User: The target is the bleomycin resistance protein from Alphaproteobacteria: MADPADIAVLPVLPSLDLAETKAFYTEKLGLSEVVHEDGTYLILRRPGIELHFWLTDDRGLCENTSIYIRGGGIDALHAEFSMRGIVHERGFEVREWNMKEFYVYDPHGNLLRFGRIPGEEAE

The starting design is a 90-residue minibinder: QSIEERTEEAFNIAAEEVERIEAEGGEGAKKELEKAFNDLNMVFLDALTELRDKEGKDVNKLVVALAKAFSEMSLEDYEEVKNEIKEAAQ

Backbone model:
């Protein structure tokens, strides 16, 4: 249970089409809770992940934005997302910077990077 | 239709379909098996995500077990996951 005094840092990602973004993140990434939705802003949540989205017409912003999602719990996410067919072809491998990583591109080119220390598995 | 009913029905359909495909064989048997297991897997994954989203259950271990059942195309592993889903849904 989160301590109300806790501080969180939450990504705010550009979106070319909030309805398309909503469909992808709720149906494929399982961010099933719609916290906020209007014509220009969207907030989606699942246990452990909250993402904000703002509407833009600039594809270049989307294609050059990425976030890093870190923790031992990403193994279960990898299993879930692999079964949904959205994990990038590079697979789930230890990279030269000693992090085990996999990747998901959203429909507009935002890159979601998932990583953990190689010995850090889900509890 | 409840989570338990959907997963039970999907399991039974897949078990019957696997039996039919293996008995008939033929050139398309591998693709038919892959489709049967993919259809089963999606129902189970949807059930697990529903348990997480609507009931707040921690399903991470079951998602990993489901991924293993899918990769091995193991009806026995799916049956174990089905039983765990029934328990979690109670």
């Amino acid at each position: 249970m989160a301590d109300p005094a806790d501080i969180a840092v939450l990504p705010v990602l550009p979106s070319l089409d909030l309805a398309e973004t909503k469909a992808f993140y709720t149906e494929k990434l399982g961010l099933s809770e719609v916290v906020h939705e209007d014509g220009t802003y969207l907030i989606l949540r699942r246990p452990g992940i909250e993402l904000h989205f703002w509407l833009t017409d600039d594809r270049g912003l989307c294609e050059n934005t990425s976030i890093y999602i870190r923790g031992g719990g990403i193994d279960a996410l990898h299993a879930e997302f692999s079964m949904r067919g959205i994990v990038h072809e590079r697979g789930f491998e230890v990279r030269e910077w000693n992090m085990k990583e996999f990747y998901v591109y959203d429909p507009h080119g935002n890159l979601l990077r998932f990583g953990r220390i190689p010995g850090e598995e889900a509890e | 239709q409840s989570i338990e009913e959907r997963t039970e029905e999907a399991f039974n359909i897949a078990a019957e379909e696997v039996e039919r495909i293996e008995a008939e064989g033929g050139e398309g048997a591998k693709k038919e098996l892959e489709k049967a297991f993919n259809d089963l897997n999606m129902v189970f994954l949807d059930a697990l995500t529903e348990l997480r989203d609507k009931e707040g259950k921690d399903v991470n271990k079951l998602v990993v077990a489901l991924a293993k059942a899918f990769s091995e195309m193991s009806l026995e592993d799916y049956e174990e996951v089905k039983n765990e889903i029934k328990e979690a849904a109670q």

Where do they meet?

Model: The binder's second and third helices lie against a helical surface of the target that includes Ala76, Ala79, Glu80, Met83 and Arg84, with the target's Ser32 and Arg46 to one side. All structures and binding outcomes here are computed predictions, not measurements.

User: What does L45Q/D53R/V63H/L66W do to the binder?

Model: This variant ranks far worse than the start. Originally, binder Leu45 and Leu66 rest against target Met83, Val63 meets target Ala79 and Glu80, and Asp53 hydrogen-bonds to target Ser32. The variant cannot be placed reliably, and no single substitution can be blamed.

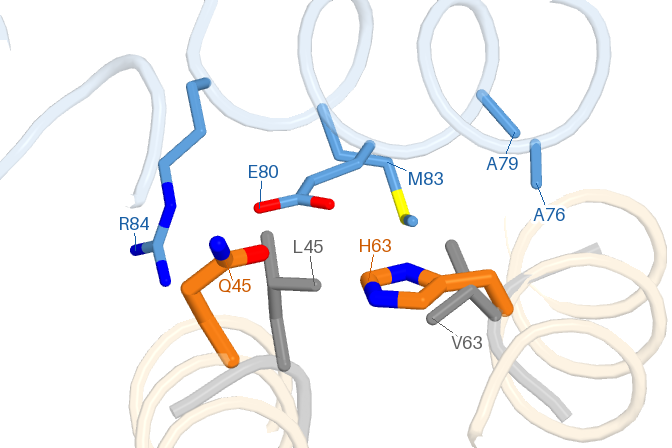
V63H and L45Q near target Ala79, Glu80 and Met83, with old side chains gray, new ones orange and target residues blue. The close-ups each come from a single predicted structure, whose polar contacts are dashed; only those that persist from model to model count as bonds in the text.

User: What about F70D, in the third helix?

Model: It underperforms the start badly in silico. Binder Phe70 only grazes target Met83, yet with aspartate there is no dependable binding arrangement. So faint a contact does not explain the drop.

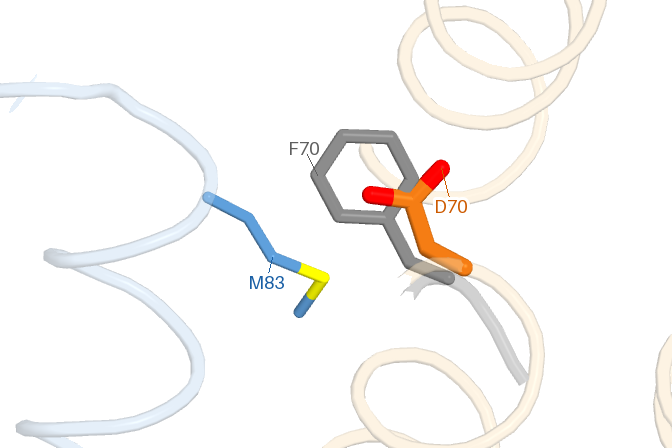
F70D beside target Met83.

User: And V63F?

Model: It is expected to be a much weaker binder than the start. The compact binder Val63 fits against target Ala79 and Glu80, while phenylalanine leaves the complex uncertain. The ring may need more room than the helices allow.

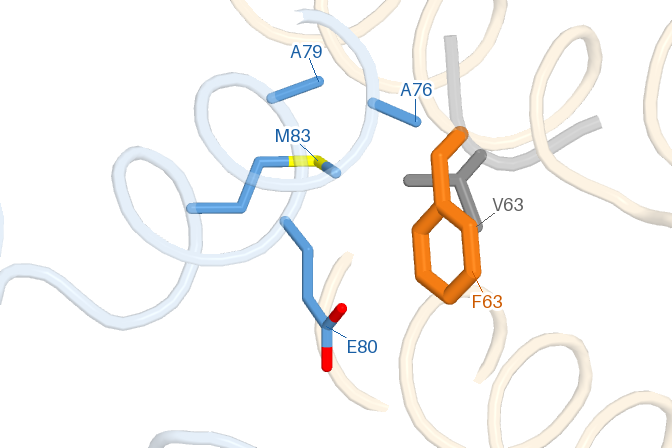
V63F with target Ala76, Ala79, Glu80 and Met83.

User: How does L45I/N60Y/V63E/A67L fare?

Model: It ranks far worse, so the start remains the best design so far. The original residues cover the target from Ala76 to Arg84, and their replacements find no clear position. Binder Glu63 might repel target Glu80, or Leu67 might crowd target Ala79, but these effects are not separated.

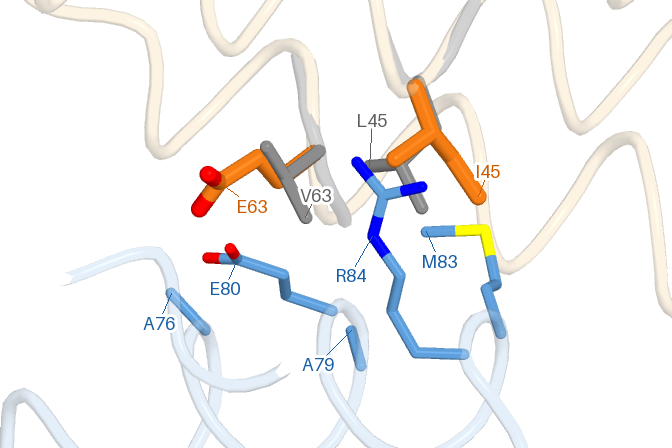
L45I and V63E near target Ala79, Glu80, Met83 and Arg84.

User: What happens with L66I?

Model: It outperforms the start in silico and becomes the best design so far. Like leucine, Ile66 contacts target Met83 from the third helix. Elsewhere, binder Asn41 reaches Met83, and Arg52 gains hydrogen bonds to target Ser32 and the Gly30 backbone. Binder Asp53 and Ala67 lose their packing against Ser32 and Met83, respectively. Branching closer to the backbone may subtly reseat the helices.

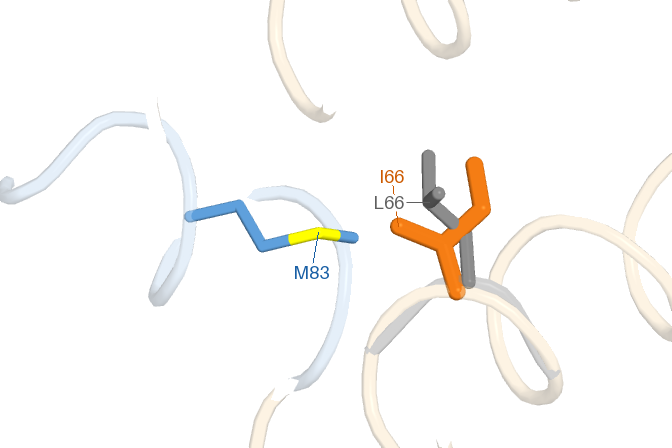
L66I beside target Met83.

User: With Ile66 in place, what does F70D do?

Model: Now it ranks better, and it is carried forward. Neither phenylalanine nor aspartate holds a lasting target contact here, though binder Ala67 regains target Met83. The contacts do not account for the reversal, which shows that a substitution's effect can depend on the surrounding sequence.

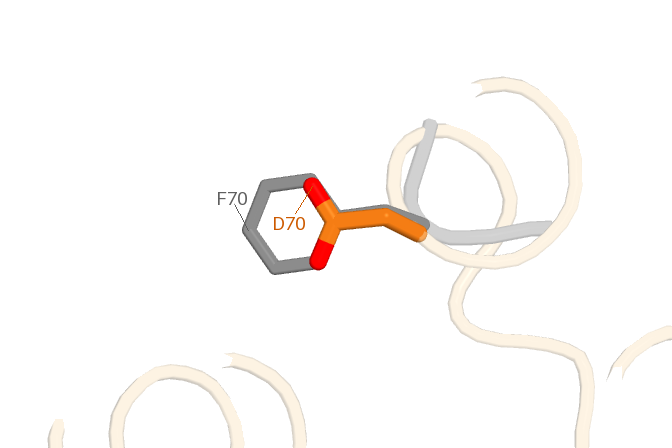
F70D on the binder, with no target residue near enough to draw.

User: What if V63I is added to L66I/F70D?

Model: The variant underperforms by a wide margin in silico. Valine's fit against target Ala79 and Glu80 gives way to an unresolved interface. Isoleucine adds only one methylene group, which suggests very little spare room.

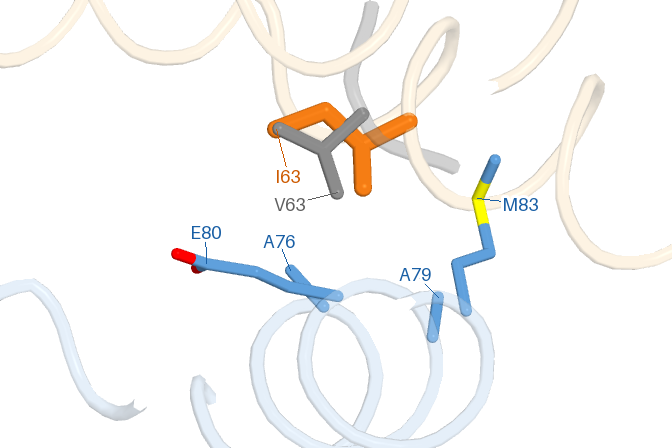
V63I with target Ala76, Ala79, Glu80 and Met83.

User: And A67G?

Model: It is expected to be a weaker binder than the best design so far and is dropped. Binder Ala67 sets its methyl group against target Ala79 and Met83, whereas glycine only brushes Met83. In this sequence, the lost packing probably goes uncompensated.

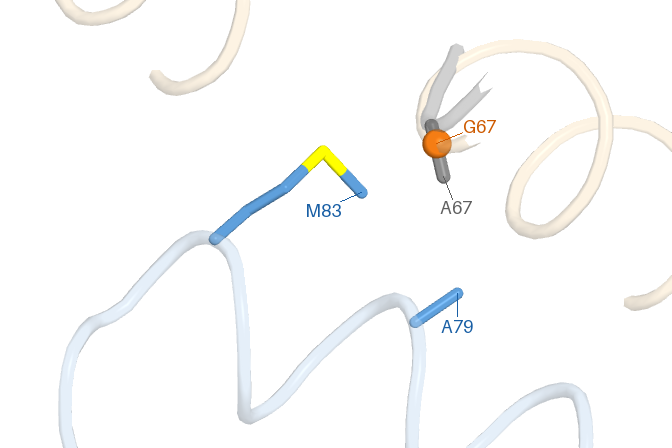
A67G beside target Ala79 and Met83.

User: How about N41D/L45Y/R52I/N60Y?

Model: That combination ranks far worse. Beforehand, binder Asn41 and Leu45 touch target Met83, Asn60 touches target Ala76, and Arg52 hydrogen-bonds to target Gly30 and Ser32. Afterward, no trustworthy complex emerges. Charge and size change together, so the cause stays open.

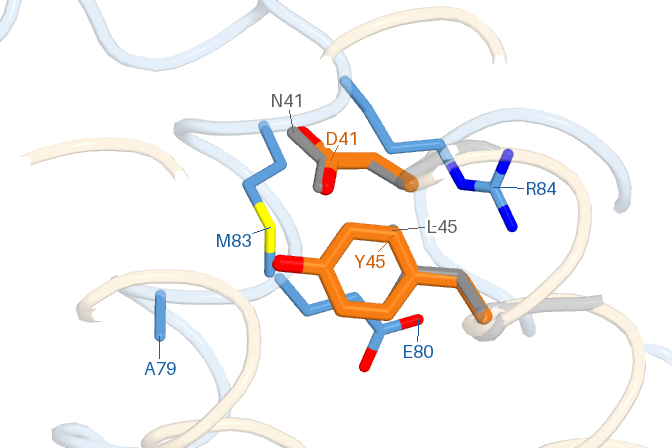
L45Y and N41D near target Glu80, Met83 and Arg84.

User: What does R52T do alone?

Model: A much weaker binder is expected. Arg52, in the binder's second helix, sits near the like-charged target Arg46, but it also leans on Arg46 and Pro47 and makes those hydrogen bonds. Threonine removes the repulsion, yet the binder's placement becomes uncertain. Arginine's reach and polar tip may outweigh its electrostatic cost.

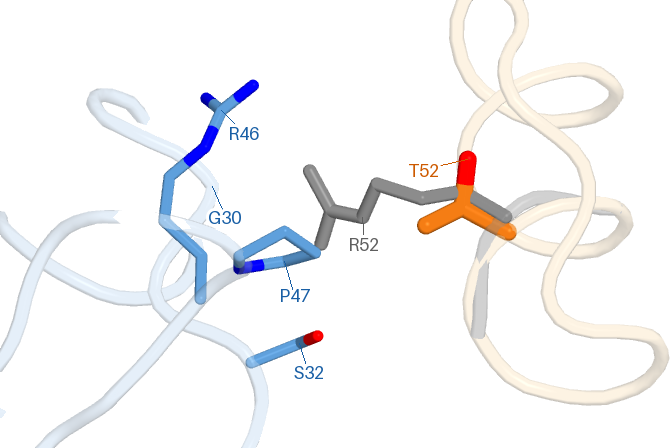
R52T with target Gly30, Ser32, Arg46 and Pro47.

User: What comes of F11Y/L45F/D46E/V63F?

Model: It strongly underperforms L66I/F70D in silico. Binder Phe11, in the first helix, has no persistent target contact, but Asp46 forms a salt bridge with target Arg84, and Leu45 and Val63 line the interface. The variant has no reliable docking. Crowding by the new rings is plausible, since V63F alone also ranks far worse in the starting design.

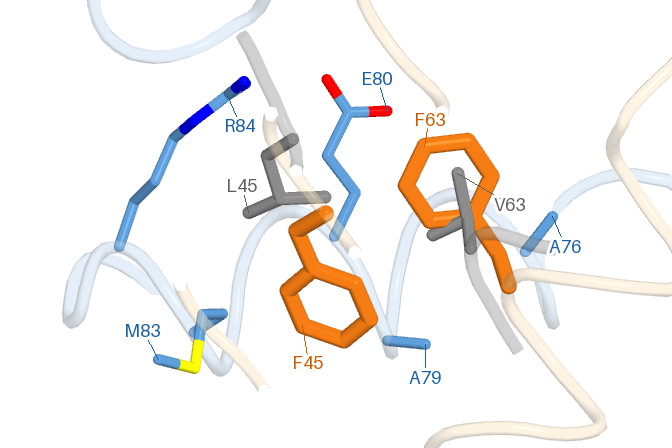
L45F and V63F near target Ala79, Glu80, Met83 and Arg84.

User: And N41S/I66L/A67G/D70E?

Model: This variant ranks better and becomes the best design so far. Binder Ser41 and Leu66 keep their predecessors' contact with target Met83, Glu70 reaches it where the shorter aspartate does not, and Gly67 only skims Ala79 and Met83. Binder Asn38 gains a hydrogen bond to the Met83 backbone, while Leu45 picks up target Glu80 and Val63 target Ala76.

In exchange, target Arg84 loses binder Leu45 and the Asp46 salt bridge, and target Gly30 loses its bond to Arg52. Glycine, unfavorable alone, may suit this adjusted fit, but credit belongs to the whole set.

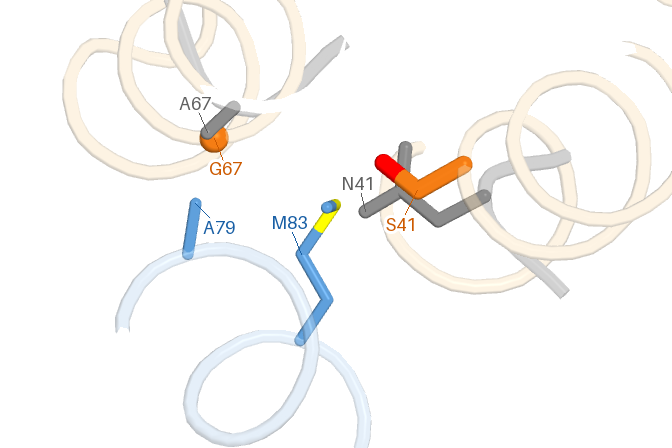
A67G and N41S beside target Ala79 and Met83.

User: From there, what does L66W do?

Model: It is expected to be a far weaker binder. Leu66 contacts target Met83, and tryptophan touches both Met83 and Ala79, but with the binder sitting differently. The bulky indole probably cannot fit the earlier arrangement.

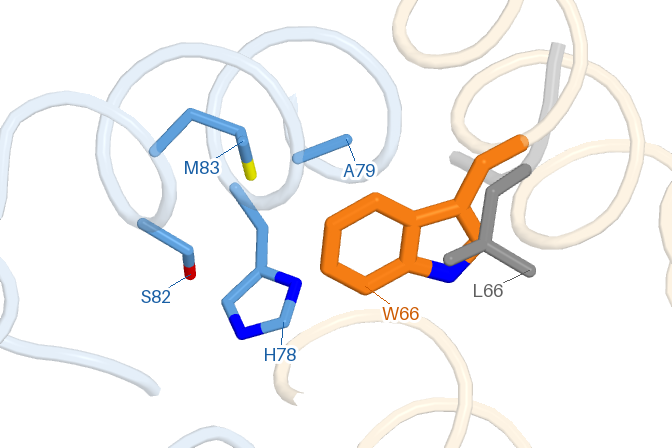
L66W with target His78, Ala79, Ser82 and Met83.

User: How does L45W/N60H/V63Y/L66W compare?

Model: In silico, it heavily underperforms the best design so far. Smaller side chains lying against target Ala76, Glu80 and Met83 all become aromatic rings, and no convincing complex results. Their combined bulk may hold the helices off the target.

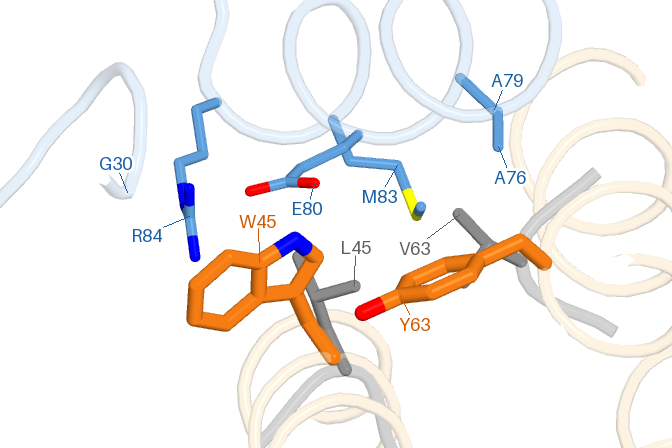
L45W and V63Y near target Ala76, Glu80, Met83 and Arg84.

User: And V63Y by itself?

Model: It also ranks far worse. Binder Val63 touches target Ala76 and Glu80, while tyrosine keeps only Glu80, and binder Val64 loses target Asp75. Leu45 regains target Arg84, and Arg52 bonds to target Gly30 and Ser32 again, apparently without making up the loss. This too suggests a tight space at position 63.

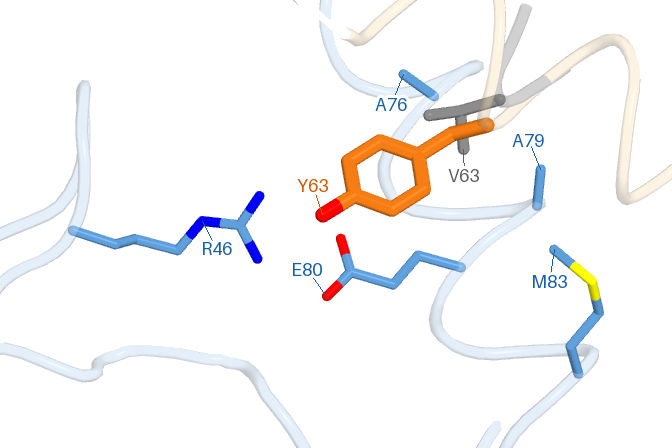
V63Y with target Arg46, Ala76, Ala79, Glu80 and Met83.

User: What about R52W?

Model: This is expected to be a much weaker binder. Arg52 here rests on target Pro47, still near Arg46, and with tryptophan the binding mode is unclear. Since neither a small polar residue nor a large aromatic one replaces it, arginine's flexible, charged chain may be what matters.

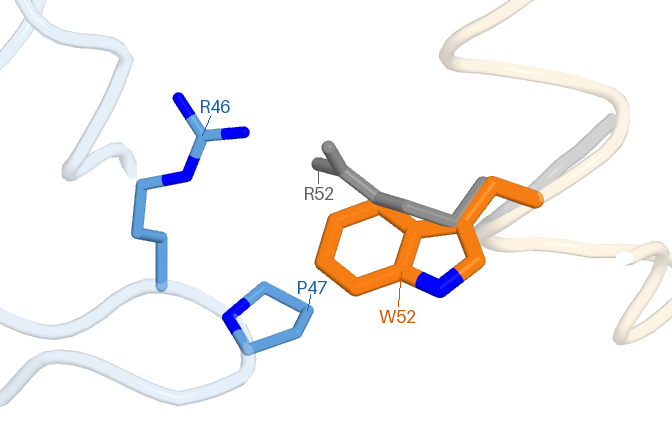
R52W beside target Arg46 and Pro47.

User: How does L45F fare alone?

Model: It underperforms severely in silico. From the second helix, binder Leu45 nestles against target Glu80 and Met83, whereas the phenylalanine variant has no well-defined position. A rigid ring probably fits there less readily than leucine.

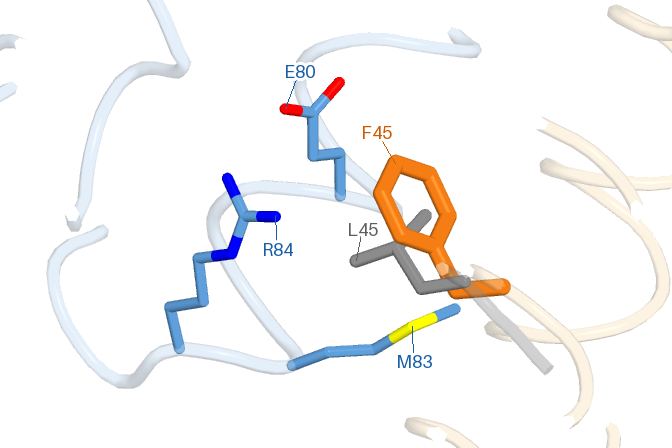
L45F with target Glu80, Met83 and Arg84.

User: And E4V, in the first helix?

Model: It ranks far worse. Binder Glu4 has no sustained contact with the target, yet valine leaves the complex in doubt. The contacts do not explain this, although an effect on the binder's own helix is possible.

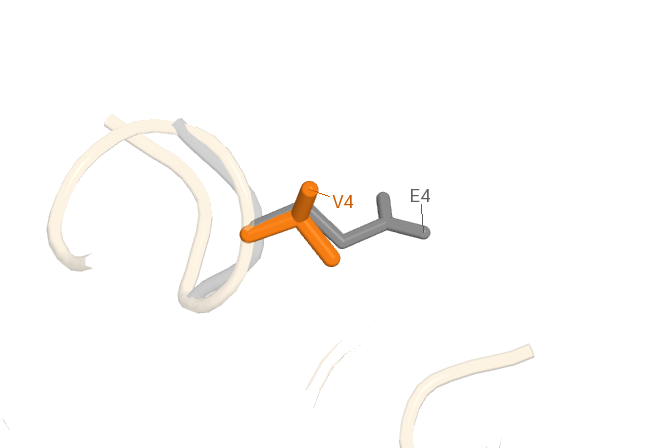
E4V on the binder, with no target residue near enough to draw.

User: Which design comes out best overall?

Model: It is the one reached through L66I, then F70D, then N41S/I66L/A67G/D70E: QSIEERTEEAFNIAAEEVERIEAEGGEGAKKELEKAFNDLSMVFLDALTELRDKEGKDVNKLVVALGKAESEMSLEDYEEVKNEIKEAAQ

Position 66 returns to leucine, so the net change is N41S/A67G/F70E. This design ranks far better than the start, and its interface is predicted with confidence.

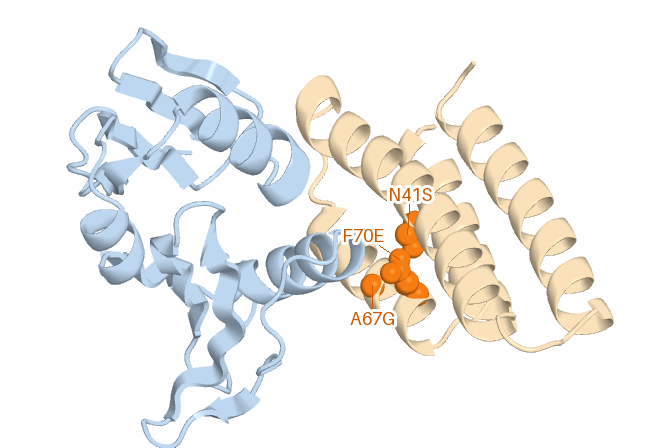
The final complex, with the target pale blue, the binder pale orange and side chains that differ from the start as orange spheres.

User: What does this target want from a binder?

Model: The predictions favor close packing around target Met83, supplied by binder Ser41, Met42, Leu45, Leu66 and Glu70, with Asn38 hydrogen-bonding to its backbone. Leucine suits position 45, and leucine or isoleucine suits 66. Alanine is preferred at 67 when compared directly, and glycine is favored only together with Ser41, Leu66 and Glu70.

Binder Asn60, Val63 and Val64 cover target Ala76, with valine preferred at 63 even over isoleucine. Arginine is favored at 52, against target Pro47, despite the nearby positive charge, while the salt bridge to target Arg84 appears dispensable. The predictions argue against aromatic residues at binder positions 45, 52, 63 and 66, and against assuming that a residue outside the interface, such as Glu4, is free to change.